A tryptophan sits at the end of a β-strand in our target, nodulation protein S (NodS) from Streptomyces. That strand and the helices beside it form the site for a 68-residue minibinder. Every structure and outcome here is computed rather than measured, from predictions assessed at the binding interface.

Target: MYRDVPDPWHLAERWYERRKYDLTMASLPRDRYRRAFEPACSVGELTVRLAERCDRVVACDRVESAVATARRRTSILPHVDVCHLTVPGQWPLGSFDLVVLSELLYYFDAPTLQRLLGHAVGALEPGGTLVTVHWNHPVPDHRGTGSTLARSSVPCRG

Starting binder: MSEEKKKIVDEIFKALNLKLRVEIVDGRLVIFPDDDDDDDDDDNEFELLNVIIINDGDLLILIFRFKR

The predicted pose of the binder on its target:
């Protein structure tokens, strides 16, 4: 079931979300990246944008239904892997020259945030880029928190 | 809203063991050196080349590039 029945309030919300994704992409200092990691990818809207500028994208989310949706959205993109993982306790193998933490960090207490950022920087190649994105537009509350819940032990294609 | 963003940036600086702090000056986030007395010699800390802040009210983007 999909919910793309527009009305003025949902159109405004979708515009702000698209603006967030577009500004995130515009902020990246390089034209192309070798391998990007995007934890908490939700339904894959930023993921498909990253795929346009990355040779490989590894995305994950703790919510199985979000992963399923993101996999469908990226199904025609062979260089995108979407995994069911919960950061920071689970982390994909290998190194990245881009890590994007979009609307994720405010869910963690300080010790967990330190672990997460330590993993993120530790996975970066020399000269690699970490991007954090924080959106404070008034949107409906998250139901059951989207970023800290379910995890899959299925290995991420890497 | 600027105060919530300041809090997030401060937590990031702490988590990355960066000797920086952020304040709100004329409605904008401004980064200062933080010379508090917590100068542990941690050789495995992150070596930051630069940080870029994009702040447009409802959106804050931080871009960190690491030397390593």

The binder's fourth strand lies alongside the target's, with Leu60, Leu62 and Phe64 making backbone hydrogen bonds to the target's His134, Thr132 and Leu130. The binder's Leu59 rests against that tryptophan, Trp135. Each round alters the working design, the best so far, and is compared with it.

Q: Would I63S with F64K make the binder better?

A: Probably not; it looks far worse. Before the change, the binder's Ile63 rests on the target's Ser27 and Val131, and its Phe64 on Leu130. Afterwards the model cannot place the binder reliably. Losing neighbouring hydrophobic side chains plausibly undermines the strand pairing, though we cannot divide the blame.

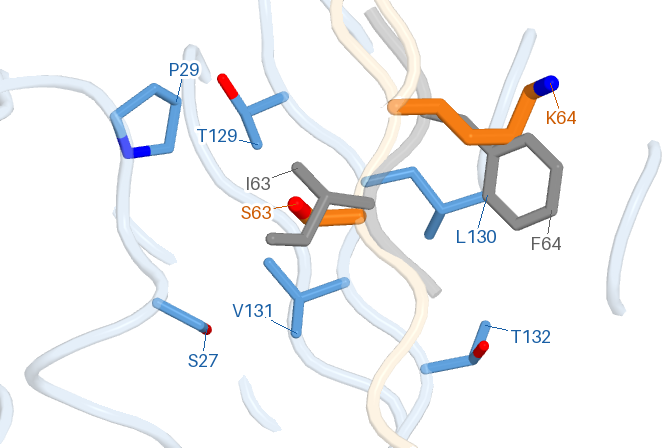
I63S and F64K near the target's Ser27, Leu130 and Val131, with old side chains gray, new ones orange and target residues blue. The close-ups each come from a single predicted structure, whose polar contacts are dashed; the description keeps to bonds found in a majority of the models.

Q: Is R68M something I'd regret ordering, binding-wise?

A: Not really; predicted binding is about the same. At the binder's tip, Arg68 grazes the target's Leu124 and Pro126, while methionine settles against Pro126. That peripheral contact seems to add little, and we keep arginine.

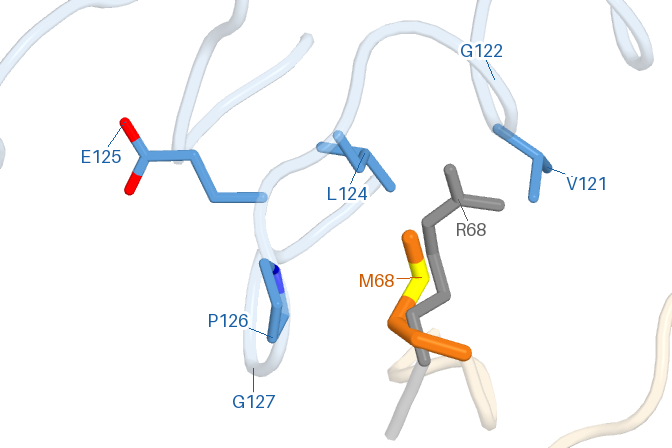
R68M beside the target's Leu124 and Pro126.

Q: Can I order F46W with K67T without worrying about losing binding?

A: Yes, binding is predicted to improve. In a binder loop, Phe46 covers the target's Gly118 and Val121, and tryptophan extends that reach to Leu117. On the fourth strand, Thr67 only brushes the target's Pro126 and Gly127, giving up Lys67's backbone hydrogen bond to Gly127. A larger ring on a nonpolar patch is a tempting explanation, but neither substitution is tested alone. Both enter the working design.

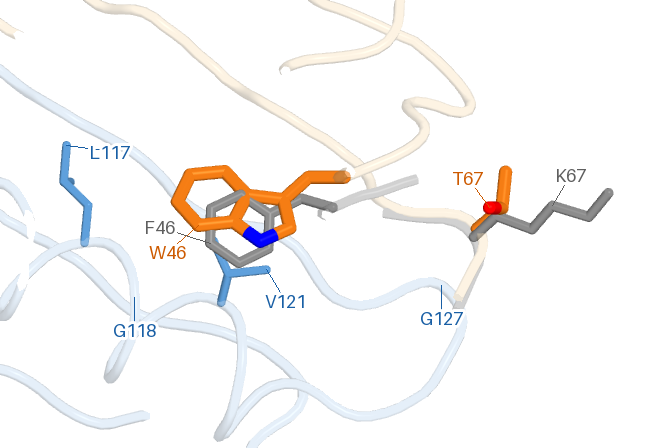
F46W and K67T with the target's Leu117, Gly118, Val121 and Gly127.

Q: What is the predicted binding consequence of L16G?

A: Decline. Leu16, in the binder's first helix, lightly touches the target's Leu105, Leu113 and His134; glycine makes no lasting contact. The binder repositions, gaining contacts through Lys5 and Ile8 but losing others, including Leu18's with the target's Leu113. Glycine may loosen the helix or leave a hole beneath it. Leu16 stays.

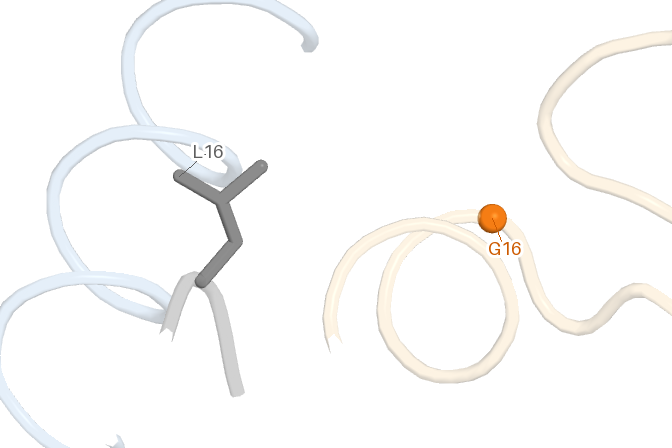
L16G, with the old binder laid onto the new pose and no target residue close enough to draw.

Q: Relative to the working design, would F64Q be expected to raise or lower binding?

A: Lower it, most likely, and by a lot. With Phe64, the binder's backbone and side chain both engage the target's Leu130; with glutamine, no trustworthy arrangement emerges. A polar amide is probably a poor partner for leucine. Position 64 alone can therefore produce a collapse like the first round's, and we keep phenylalanine.

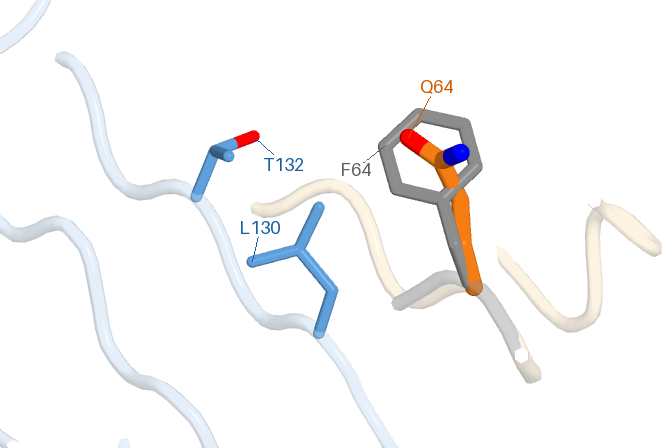
F64Q beside the target's Leu130 and Thr132.

Q: Would K5Q make the binder better?

A: Probably, yes. Lys5, in the first helix, has no persistent target contact, and glutamine only skims the target's His134 and Asn136. The binder resettles, however: its Ile8 meets the target's Leu105 and Tyr106, and its Glu11 meets Leu113. Meanwhile its Leu18 leaves Leu113, and its Trp46 leaves Leu117 and Gly118. The predicted gain may come from this reseating of the helix more than from glutamine's own contacts. We carry K5Q forward.

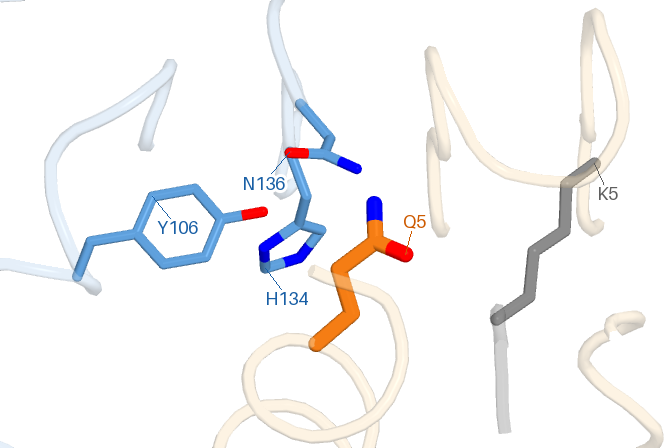
K5Q near the target's Tyr106, His134 and Asn136, with the old binder laid onto the new pose.

Q: Would I regret ordering K14I?

A: Not really; modelled binding is essentially unchanged. Lysine and isoleucine at this helix position both just graze the target's Gln114, so added hydrophobicity apparently finds little to bury. Lys14 remains.

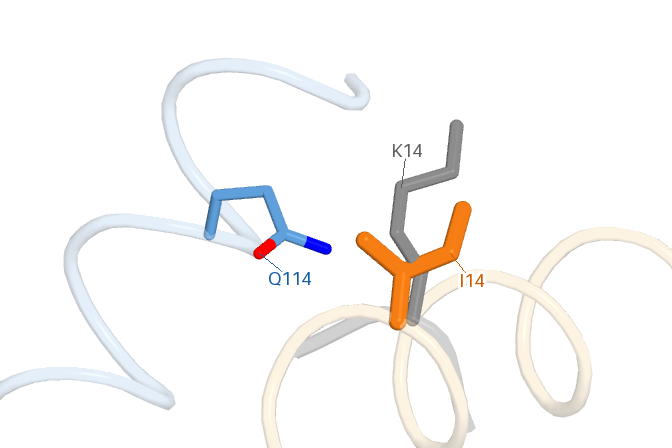
K14I beside the target's Gln114.

Q: Can I order L60P without worrying about losing binding?

A: No, binding is expected to drop sharply. The binder's Leu60 lies against the target's His134 and hydrogen-bonds to its backbone. Proline loses both interactions, contacting the target's Tyr16 and Asn136 instead as the binder moves. The binder's Asp58 also loses its backbone bond to Asn136. Lacking an amide hydrogen, proline probably breaks the pairing at this end of the strand. We keep leucine.

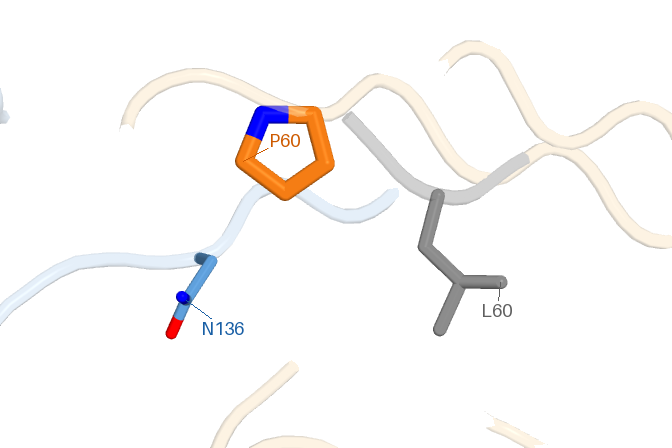
L60P near the target's Asn136, with the old binder laid onto the new pose.

Q: What verdict describes the predicted effect of D58P on binding?

A: None. In the loop just before the binder's fourth strand, proline retains Asp58's backbone hydrogen bond to the target's Asn136, presumably through its carbonyl. The binder's Asp56 also gains a salt bridge with the target's Arg19, without a clear net benefit. Proline seems tolerable where the backbone bond survives, but Asp58 stays.

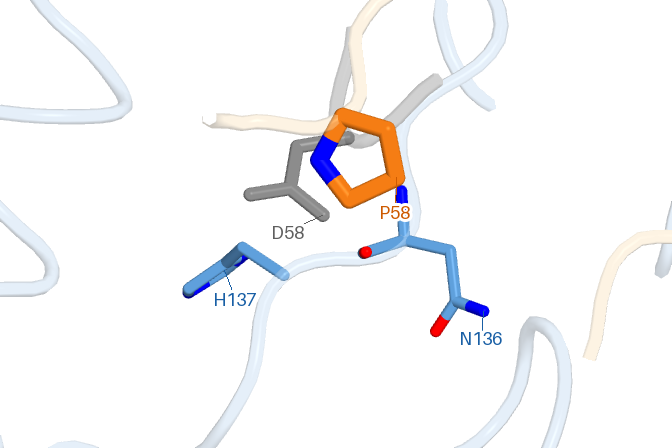
D58P beside the target's Asn136 and His137.

Q: Would L49Y with L60E be expected to raise or lower binding?

A: Most likely lower it substantially. On the binder's third strand, Tyr49 loses Leu49's contact with the target's Pro29. Glu60 keeps the backbone bond to the target's His134 but no longer nestles against it. The binder moves too, with Ile8 trading the target's Leu105 and Tyr106 for His134. Either substitution could be responsible, and neither is kept.

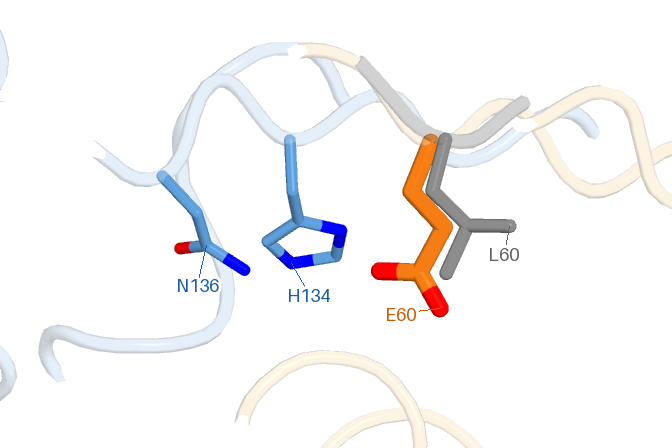
L60E beside the target's His134 and Asn136.

Q: Would E11L make the binder better?

A: The prediction says yes. Glu11, in the first helix, touches the target's Ala110 and Leu113 and hydrogen-bonds to Gln114; leucine keeps only Leu113. The binder's Ala15 now meets Leu113 and Gln114, and its Ile8 moves from Leu105 and Tyr106 to His134. Replacing a charge beside the target's leucine with a nonpolar group plausibly seats the helix better, outweighing the lost hydrogen bonding. E11L joins the working design.

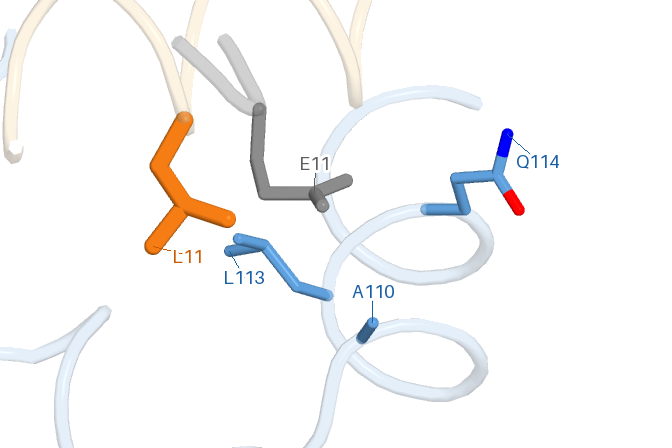
E11L with the target's Ala110, Leu113 and Gln114.

Q: Is W46Y with F64W something I'd regret ordering?

A: Probably; predicted binding gets worse. The binder's Tyr46 keeps Trp46's contacts with the target's Val121 and Gly122 and adds a hydrogen bond to Gly122's backbone. Its Trp64 still engages Leu130 and adds a bond to Thr132. Yet the binder's Phe66 loses the target's Leu124 and its backbone bond to Gly127, and Ile61 loses Ser27. The bulkier ring at 64 may disturb its neighbours, but the substitutions are not separated. We drop both.

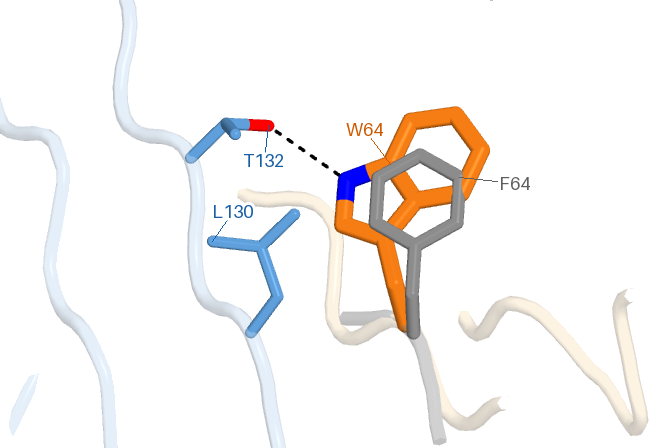
F64W beside the target's Leu130 and Thr132.

Q: Can I order L60V without fear of losing binding?

A: No, the model expects a drop. Like leucine, valine touches the target's His134 and keeps the backbone bond, so the local contacts do not explain it. The binder does shift, parting its Ile54 from the target's Ser27 and its Asp56 from Arg19. Leucine's longer reach may help hold that arrangement, and it stays.

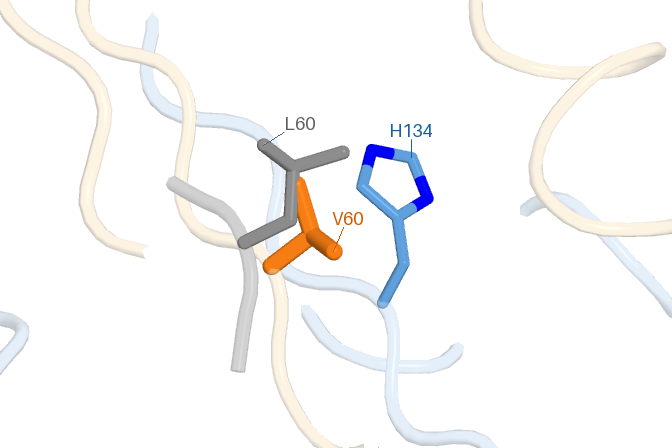
L60V beside the target's His134.

Q: What is L62Q predicted to do to binding?

A: Decline, and a steep one. In the middle of the binder's fourth strand, glutamine keeps Leu62's backbone bond to the target's Thr132 and adds a side-chain bond to it. But the binder rearranges, its Ala15 leaving the target's Leu113 and Gln114 and its Leu16 leaving Leu117. Leu62 may support the helix from within the binder, a job poorly suited to a polar group. We retain it.

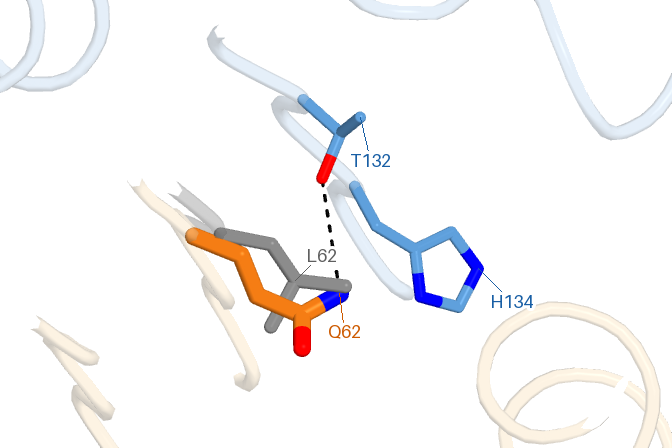
L62Q beside the target's Thr132 and His134.

Q: Relative to the working design, should F64M raise or lower binding?

A: Lower it greatly, by prediction. Methionine preserves Phe64's backbone bond and contact with the target's Leu130, and even reaches Thr132. Still, the binder slips, its Ile8 leaving the target's His134 and its Ala15 leaving Leu113 and Gln114. Hydrophobicity alone seems insufficient here; phenylalanine's size and rigid ring may both matter. Phe64 stays.

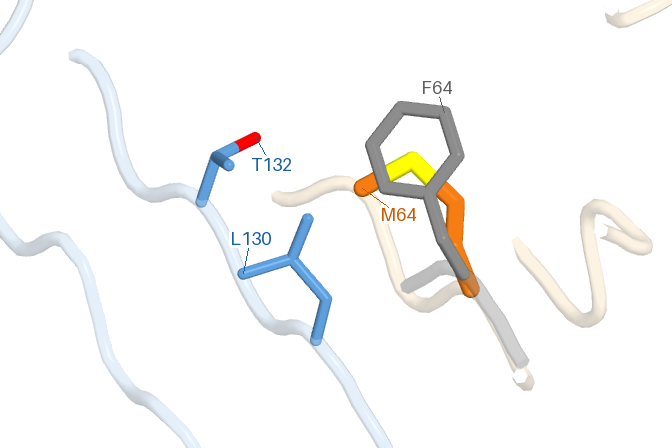
F64M beside the target's Leu130 and Thr132.

Q: Would E4Q with I8T make the binder better?

A: Probably not; it looks unchanged. Early in the binder's helix, Gln4 touches the target's Asn136 more lightly than Glu4 does, while Thr8 rests on His134 just as Ile8 does. This end of the helix seems to tolerate the pair, but we adopt neither.

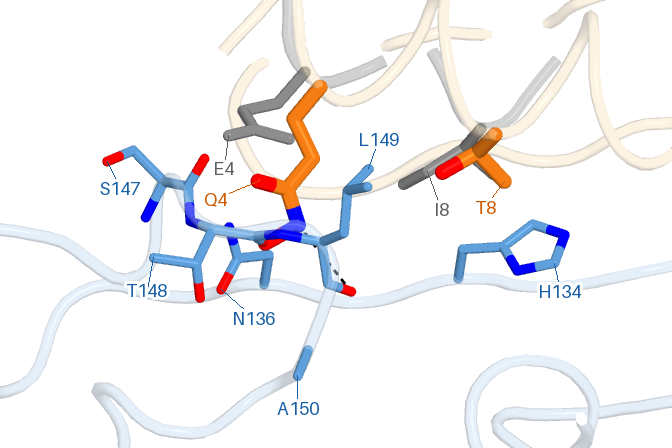
E4Q and I8T near the target's His134 and Asn136.

The best design overall carries K5Q, E11L, F46W and K67T. It is predicted to bind far better than the start, and its interface is modelled with confidence.

Final binder: MSEEQKKIVDLIFKALNLKLRVEIVDGRLVIFPDDDDDDDDDDNEWELLNVIIINDGDLLILIFRFTR

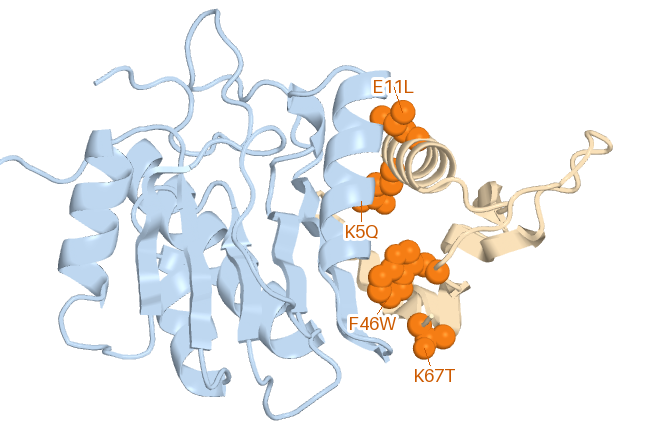
The final complex, with the target pale blue, the binder pale orange and side chains that differ from the start as orange spheres.

So what does this target want? The predictions favor a binder strand paired along the target's backbone from Gly127 to Asn136, with Leu60 against His134, Leu62 opposite Thr132 and Phe64 on Leu130. The binder's Leu59, Ile61, Ile63 and Phe66 add hydrophobic contacts, and its Asp56 forms a salt bridge with the target's Arg19, though none of these is tested alone.

They also favor a nonpolar helix face, with the binder's Leu11 and Ala15 on the target's Leu113 and its Leu16 on Leu117, along with glutamine over lysine at binder position 5. Trp46 covers the target's Val121 and Gly122, but shares its credit with Thr67. Binder positions 14, 58 and 68, and 4 and 8 together, appear more forgiving.

The predictions argue against glycine at binder position 16, proline or valine at 60, glutamine at 62, and glutamine or methionine at 64. Above all, they favor keeping well-fitted hydrophobic side chains along the paired strand, even when a replacement offers an extra hydrogen bond.